# Editing a nanobody against a DUF3775 domain protein

An arginine sits at the end of a helix in the DUF3775 domain-containing protein from Pseudomonadota, placing a positive charge just ahead of an acidic loop. That surface was the target for a series of nanobody mutants. All structures and binding effects described here were predicted by computation rather than measured in a laboratory.

Target sequence: MLDISNAKIAQVIMLSREGKMAEGQLHGFIANLNEDEQASLVAVMWIGREDFDPEDLAEAKRTALAEASAPTEEYLSNQPLLADYLESGLDALGVDVTEAEADVMRR

Starting nanobody: EVQLVESGGRLVRTGGSLRLSCAASGRTSSISVVGWFRQAPGKEREVVAAIKSRSGKTWHADFVKGRFTISRDNAKNTVYLQMNSLKPEDTAVYYCAAEGKGYGVDYLAYWGQGTQVTVSS

Folding the sequences together gives this model.
């Protein structure tokens, strides 16, 4: 179970795809997420990287909470394929964020 | 720990082809993604292509789509970058990097030393 909304994941994907222009916004957006939201975000990325199977989402979230050695916003902002990993992870979990991504674009 | 060794970089003419190799040794079972990066003089390092170790699924940057192909040989623990239709703009040092499991600011834990590719007119 993800503790972060589809809209927030879509926002991270969109900011990540904007590259250097949105780097500060991406960093700030992730930093303002609560601990459970950040763990869900990391877990989705790890599933997209195939570090974890989608069936192991709960273990991935627990590991993200337990193994944090740096701020989540620094860790995730330094992933060059963050958007692609998040989309792959959501696909593996059966989560469709296409409409949420479209809504973020219209804002 | 994981060691990565790139090879195959050389001088080639515009329009030519070249295959780079990245041989991995050590704790290779901890590798989730292997990527190729490049850095031209005075430019920032940029990701070229990546391959997921478990599934073999690939990603390629838009500036190389249709020209470069990442692939692997699991028996040899080796990842390749096939480079076709080379342009002078592809001149750079090419690096192999592997993502190991870890939680910190340096998400790519292992880097090779690089191999020079030079594309002449």
């Amino acid at each position: 179970m993800l503790d972060i909304s589809n809209a927030k994941i879509a926002q991270v994907i969109m900011l990540s795809r904007e590259g250097k222009m949105a780097e500060g916004q991406l960093h700030g957006f992730i930093a303002n997420l609560n601990e459970d939201e950040q763990a869900s975000l990391v877990a989705v990325m790890w599933i997209g990287r195939e570090d974890f199977d989608p069936e192991d989402l709960a273990e991935a979230k627990r590991t993200a909470l337990a193994e944090a050695s740096a701020p989540t916003e620094e860790y995730l902002s330094n992933q060059p394929l963050l958007a692609d990993y998040l989309e792959s992870g959501l696909d593996a979990l059966g989560v469709d964020v296409t409409e949420a991504e479209a809504d973020v674009m219209r804002r | 720990e994981v060691q990565l060794v790139e090879s195959g970089g050389r001088l080639v003419r515009t329009g030519g082809s070249l295959r780079l190799s990245c041989a991995a040794s050590g704790r290779t079972s901890s590798i989730s993604v292997v990527g190729w990066f490049r850095q031209a003089p005075g430019k920032e390092r940029e990701v070229v292509a990546a391959i997921k170790s478990r599934s073999g699924k690939t990603w390629h940057a838009d500036f190389v789509k249709g020209r470069f192909t990442i692939s692997r040989d699991n028996a040899k623990n080796t990842v390749y970058l096939q480079m076709n239709s080379l342009k002078p703009e592809d001149t750079a040092v090419y690096y192999c990097a592997a993502e190991g499991k870890g939680y910190g600011v340096d998400y790519l834990a292992y880097w090779g030393q690089g191999t020079q590719v030079t594309v002449s007119s």

Numbering runs sequentially along each chain and follows no antibody scheme. In the starting model, E99 in the nanobody's third binding loop, CDR3, formed a salt bridge with that arginine, target R49. CDR2 met target E50, D53 and D84, while framework residue F37 rested against target P80. Each mutant was made from, and compared with, the best nanobody so far, called the incumbent.

## G100R

The predicted verdict on G100R was beneficial. This CDR3 glycine had made no lasting contact, whereas the arginine hydrogen-bonded through its backbone to target R49. Binder S32 gained a hydrogen bond to R49 too, and the backbone of binder G102 gained bonds to target R49 and D51, although binder Y107 left target N78, Q79 and P80. Replacing a flexible glycine may have settled the loop into a useful shape. G100R was carried forward.

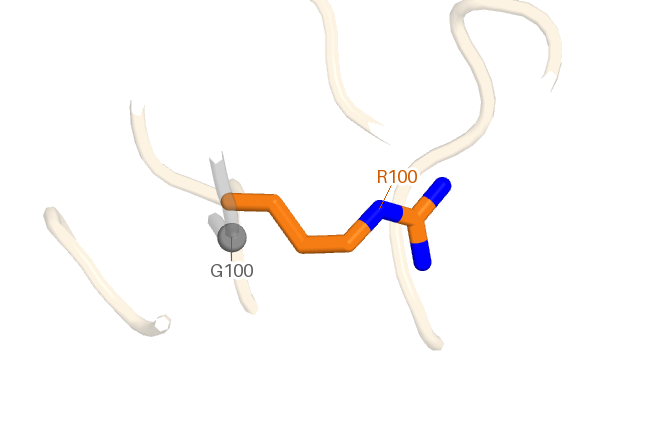
G100R, with no target residue near enough to draw; close-ups show old side chains in gray, new ones in orange and target residues in blue. Only one of the repeated predictions is pictured each time, with dashes for its possible hydrogen bonds; the description keeps to bonds found in a majority of the models.

## R54Y

R54Y was predicted to underperform the incumbent by a wide margin. In CDR2, R54 had formed a salt bridge with target D53 and a hydrogen bond to the backbone of target E50. The mutant could not be placed reliably, so its contacts were unknown, but removing a positive charge beside an acidic loop was a plausible cause.

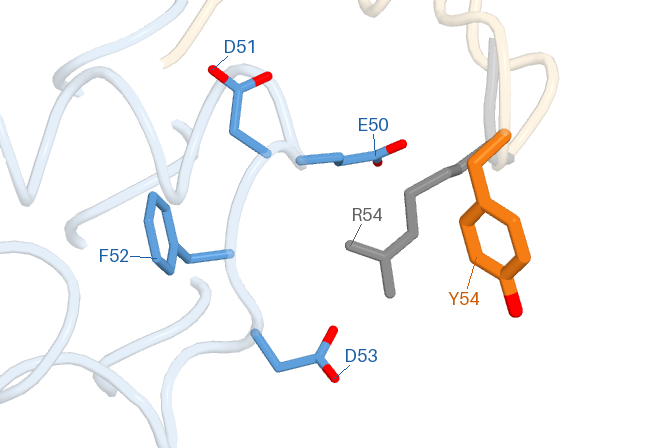
R54Y laid onto the earlier design's pose, beside target E50, D51, F52 and D53.

## G102K

Predicted affinity fell sharply after G102K. The backbone of this CDR3 glycine had hydrogen-bonded to target R49, D51 and Y75. No trustworthy pose emerged for the mutant, leaving only the inference that a long, flexible side chain disturbed this closely fitted segment.

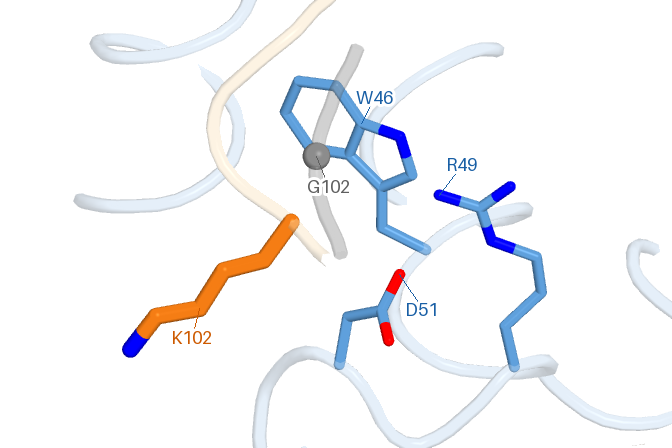
G102K with target W46, R49 and D51.

## Y107P

Relative to the incumbent, Y107P was expected to bind better. This CDR3 tyrosine had come to lie against target A70 and Y75, hydrogen-bonding to the target backbone at S69 and A70. Proline made no steady contact, so the contacts did not explain the gain, though its ring may have usefully restrained the loop. G100R/Y107P became the incumbent.

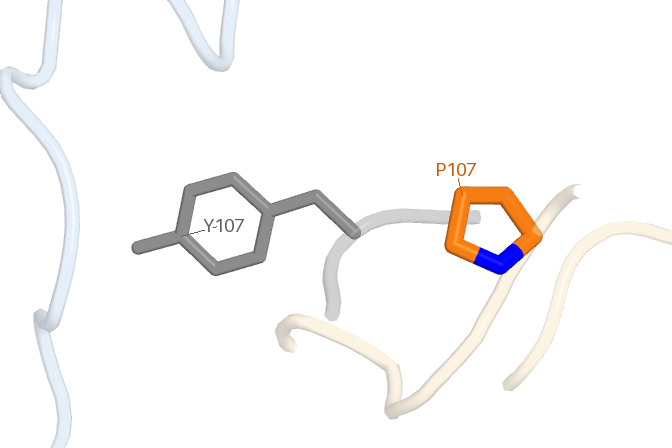
Y107P, with the old binder laid onto the new pose and no target residue close enough to draw.

## S55F/K57T/G102V

With S55F/K57T/G102V in place, the modelled nanobody engaged the target about as well as the incumbent. In CDR2, F55 packed against target E50 where serine had hydrogen-bonded, while T57 made a hydrogen bond to E50, which lysine had only grazed. In CDR3, V102 lost glycine's backbone bonds and merely brushed target Y75. Gains and losses may have cancelled, but the effects could not be separated, and none of the edits was kept.

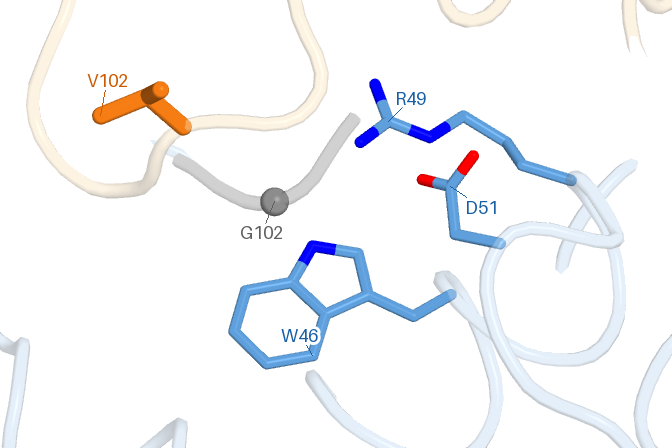
The G102V edit with target W46, R49 and D51.

## R54K

R54K was judged inconsequential for predicted binding. Lysine gave up arginine's hydrogen bond to the backbone of target E50, but packed against that residue and preserved the salt bridge with target D53. Set beside R54Y, this suggested that positive charge mattered more than arginine's particular shape. The incumbent retained R54.

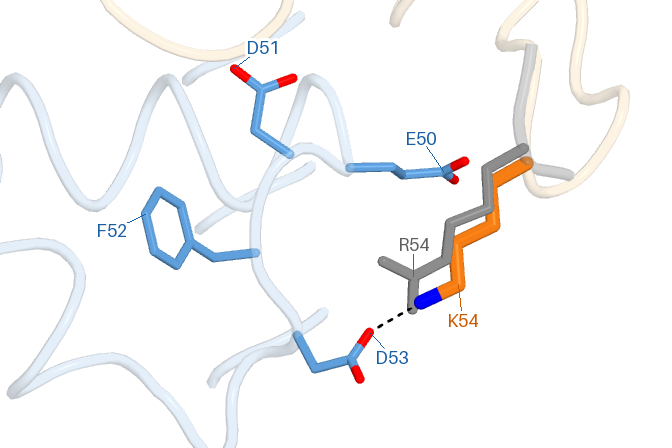
R54K beside the target loop from E50 to D53.

## R54N/G102M/Y103F

The set R54N/G102M/Y103F stood far below the incumbent in the predictions. N54 still bonded to the backbone of target E50 but lacked the salt bridge to D53, and M102 held no stable contact. Binder Y103 had nestled among target V42, W46, A64, E67, A68 and Y75. Phenylalanine, which lacks the hydroxyl, kept only W46, A68 and Y75 and lost a hydrogen bond to the A64 backbone. With losses at every edited position, no single edit could be blamed.

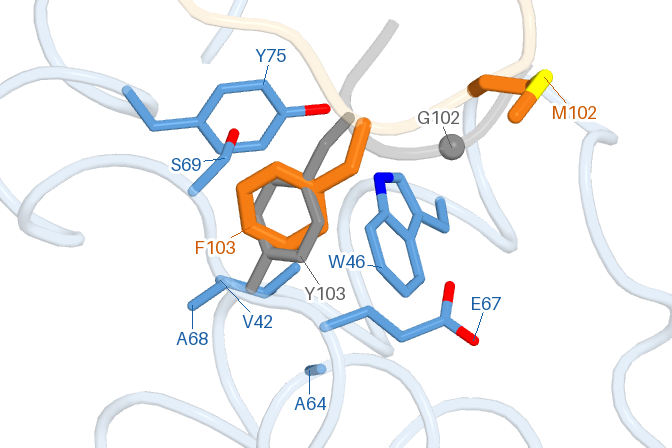
Y103F and G102M with target V42, W46, A64, E67, A68, S69 and Y75.

## G104S

Computed affinity was essentially unchanged after G104S. This CDR3 glycine had no steady partner, and serine only skimmed target Y75. Binder P107 and L108 gained packing along target N78 to P80, while binder Y103 lost touch with target V42 and A64. The loop appeared to trade one set of contacts for another, and the incumbent stayed.

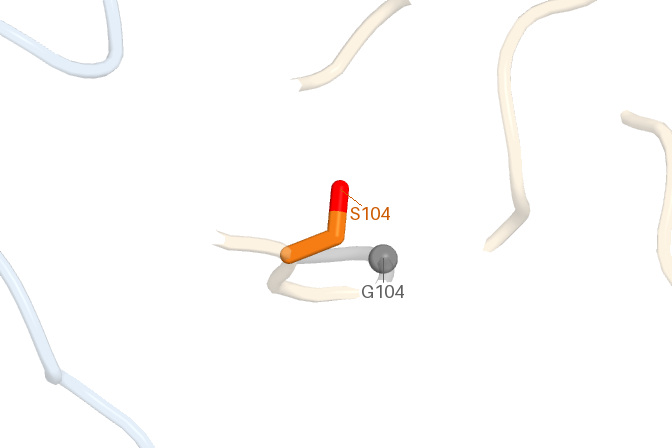
G104S, with no target residue within drawing distance.

## K101P

Compared with the incumbent, K101P was predicted to bind far worse. The CDR3 lysine had lain against target D51, and the mutant gave no dependable pose. Proline removes both the positive charge and the backbone amide hydrogen, and it may also have bent the chain between binder R100 and G102, whose backbones both bonded to the target.

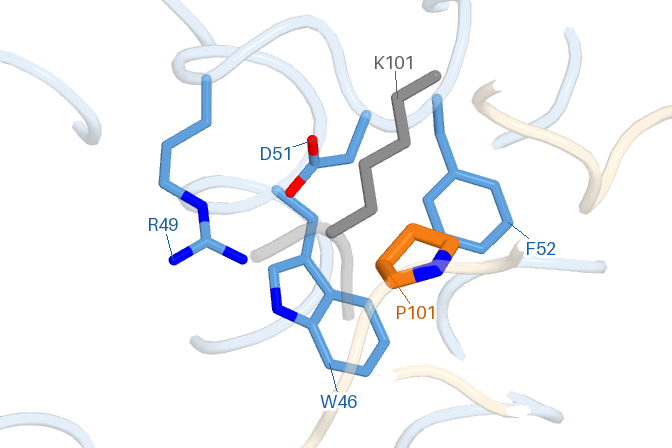
K101P with target W46, R49, D51 and F52.

## Y103R

Carrying Y103R, the nanobody was expected to engage the target about as well as before. Arginine preserved tyrosine's packing against target W46, E67, A68 and Y75 and its bond to the A64 backbone, adding hydrogen bonds to target T72 and the A70 backbone. A long side chain with a flat, polar end could apparently stand in for tyrosine. The edit was not adopted.

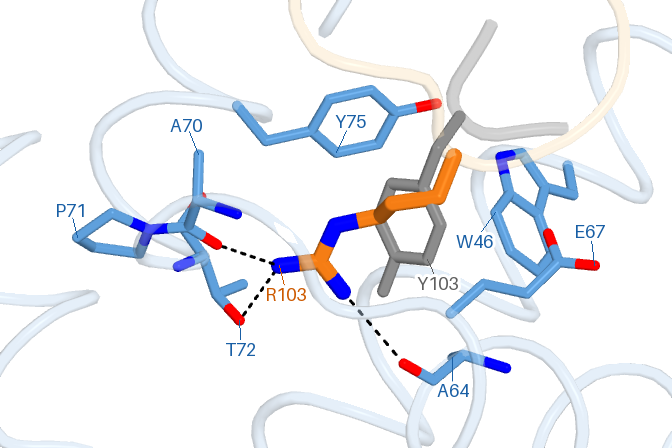
Y103R among target W46, A64, E67, A70, T72 and Y75.

## S55Q

The computed verdict on S55Q was strongly detrimental. Glutamine kept the backbone hydrogen bond to target E50 but replaced serine's side-chain bond with packing, and binder Y103 lost its bond to target A64. Similar losses had been tolerated in S55F/K57T/G102V, perhaps because T57 supplied another bond to E50, so the contacts explained the large penalty only in part.

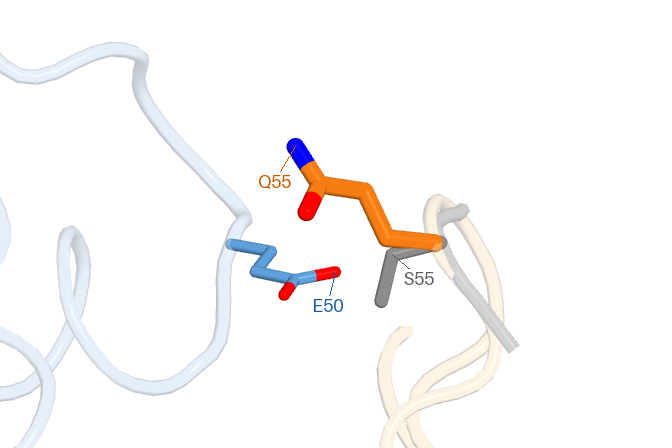
S55Q beside target E50.

## S32A/G104S/L108I

S32A/G104S/L108I outperformed the incumbent in predicted binding. In CDR1, A32 packed against target R49, to which serine had hydrogen-bonded. In CDR3, S104 lightly touched target Y75, and I108 reached target P80, where leucine had made no steady contact. Binder P107 gained target N78, while binder Y103 lost target V42. Since G104S alone had been neutral, the gain probably needed one or both of the new nonpolar contacts, though neither was tested alone. All three edits were carried forward.

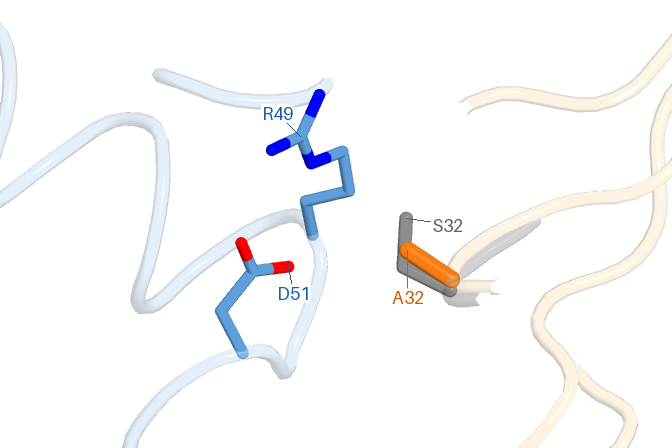
The S32A edit with target R49 and D51.

## G102Y

After G102Y, predicted affinity remained about the same. Tyrosine maintained glycine's backbone bonds to target R49, D51 and Y75 and added packing against D51 and F52. Bulk was therefore not forbidden here, perhaps because a flat ring could lie along the target without displacing the backbone. The incumbent kept its glycine.

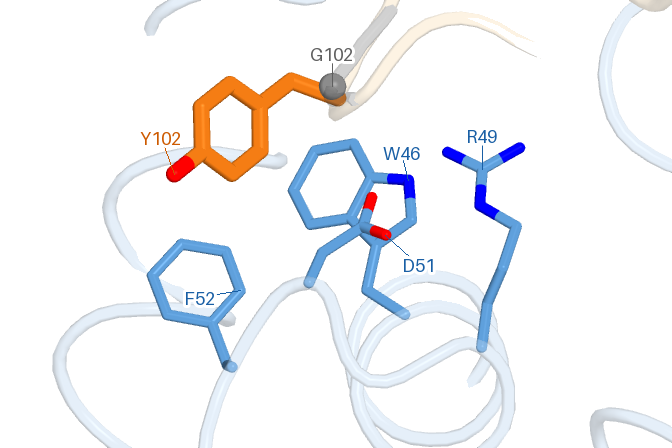
G102Y with target W46, R49, D51 and F52.

## Y103T

Against the incumbent, Y103T was expected to bind worse. Threonine still touched target W46 and E67 but lost A64, A68 and Y75, including the hydrogen bond to the A64 backbone. Unlike arginine, it seemed too short to span this patch.

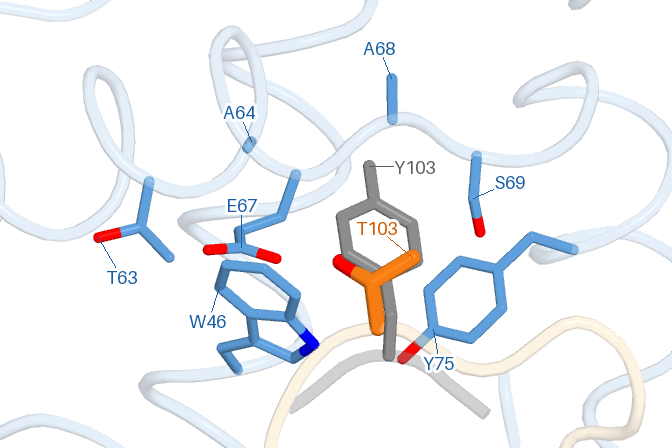
Y103T among target W46, T63, A64, E67, A68, S69 and Y75.

## K52N

With K52N in place, modelled engagement was far poorer than the incumbent's. The CDR2 lysine had hydrogen-bonded to the backbone of target G48 and lain along E50, whereas asparagine bonded to the backbone of target R49. Binder R54 and S55 each lost a contact with target E50, and binder W59 left target L81. Lysine's reach and charge may have helped seat the whole loop.

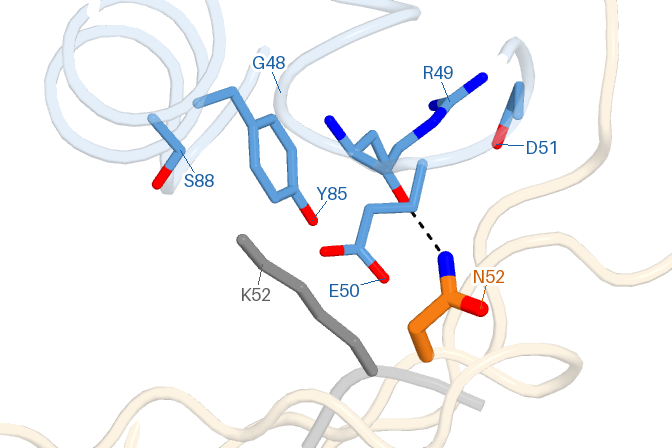
K52N with target G48, R49, E50, D51, Y85 and S88.

## G102E

G102E was assessed as highly detrimental to predicted binding. Glycine's backbone bonds vanished, leaving glutamate only a glancing contact with target Y75. CDR2 contacts shifted, and binder V33 lost target Y85. Repulsion from target D51 may have contributed, but lysine had also fared badly, so a long, flexible side chain was a likelier common cause than the sign of the charge.

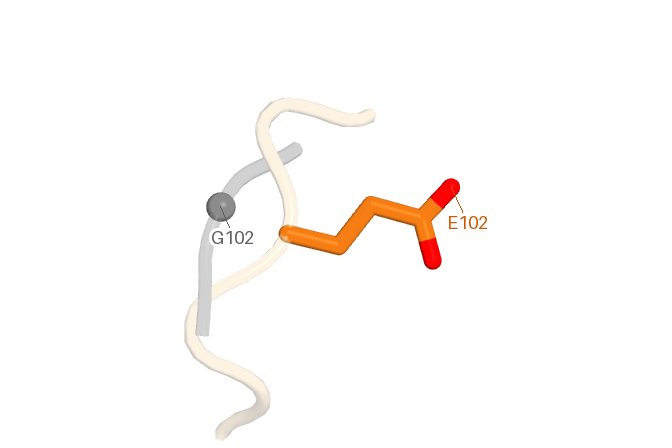
G102E, with the old binder laid onto the new pose and no target residue near enough to show.

## W59Q

W59Q fell short of the incumbent in the predictions. At this CDR2 position, glutamine retained tryptophan's hydrogen bond and packing with target D84 but lost target L81. The broad indole ring probably offered that leucine a hydrophobic surface that an amide could not.

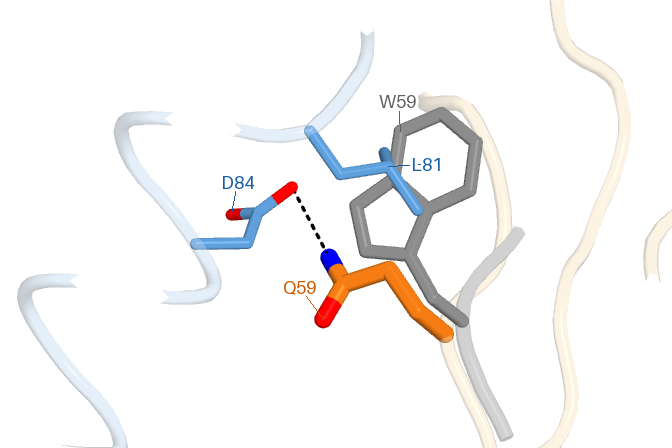
W59Q with target L81 and D84.

## E99I

Expected affinity was reduced after E99I. Glutamate had formed a salt bridge with target R49 and a hydrogen bond with target Y85, whereas isoleucine simply packed against target R49 and P80. Binder R100 and W59 also lost hydrogen bonds. New links from binder K52 to target D84 and S88 apparently failed to make up for the missing polar network.

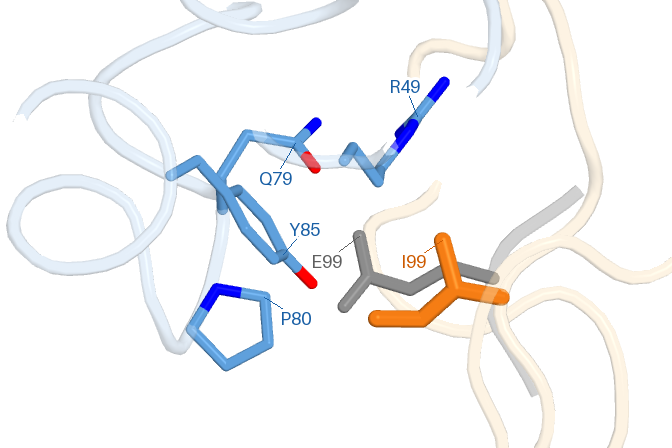
E99I with target R49, Q79, P80 and Y85.

## The final design and what the target wants

The best design was S32A/G100R/G104S/Y107P/L108I, which ranked far above the start in predicted binding and had a confidently modelled interface.

Final nanobody: EVQLVESGGRLVRTGGSLRLSCAASGRTSSIAVVGWFRQAPGKEREVVAAIKSRSGKTWHADFVKGRFTISRDNAKNTVYLQMNSLKPEDTAVYYCAAERKGYSVDPIAYWGQGTQVTVSS

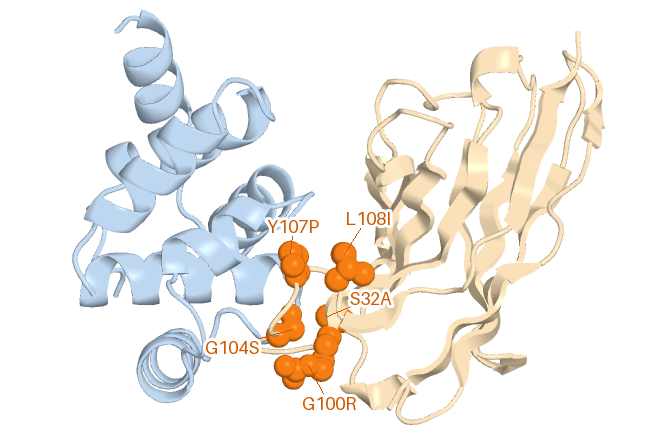
The whole final complex, with the target pale blue, the binder pale orange and side chains that differ from the start as orange spheres.

The predictions favored a binder that surrounded target R49, with glutamate at binder position 99, small nonpolar side chains at 32 and 33, and backbone hydrogen bonds from R100 and G102. For the target's acidic loop, they favored lysine at binder position 52, a positive charge at 54 and serine at 55. Position 103 called for a long, polar-tipped side chain, tyrosine or arginine, against target W46 and Y75. Binder P107, I108, F37 and W59 covered the target stretch from N78 to L81, although the support for I108, like that for A32, came only from a combined mutant.

The predictions argued against proline at binder position 101, glutamine at 55, shorter side chains at 52, 59 and 103, and loss of charge at 54 or 99. At 102 they disfavored lysine and glutamate, and preferred glycine or a tyrosine that left the backbone bonds intact.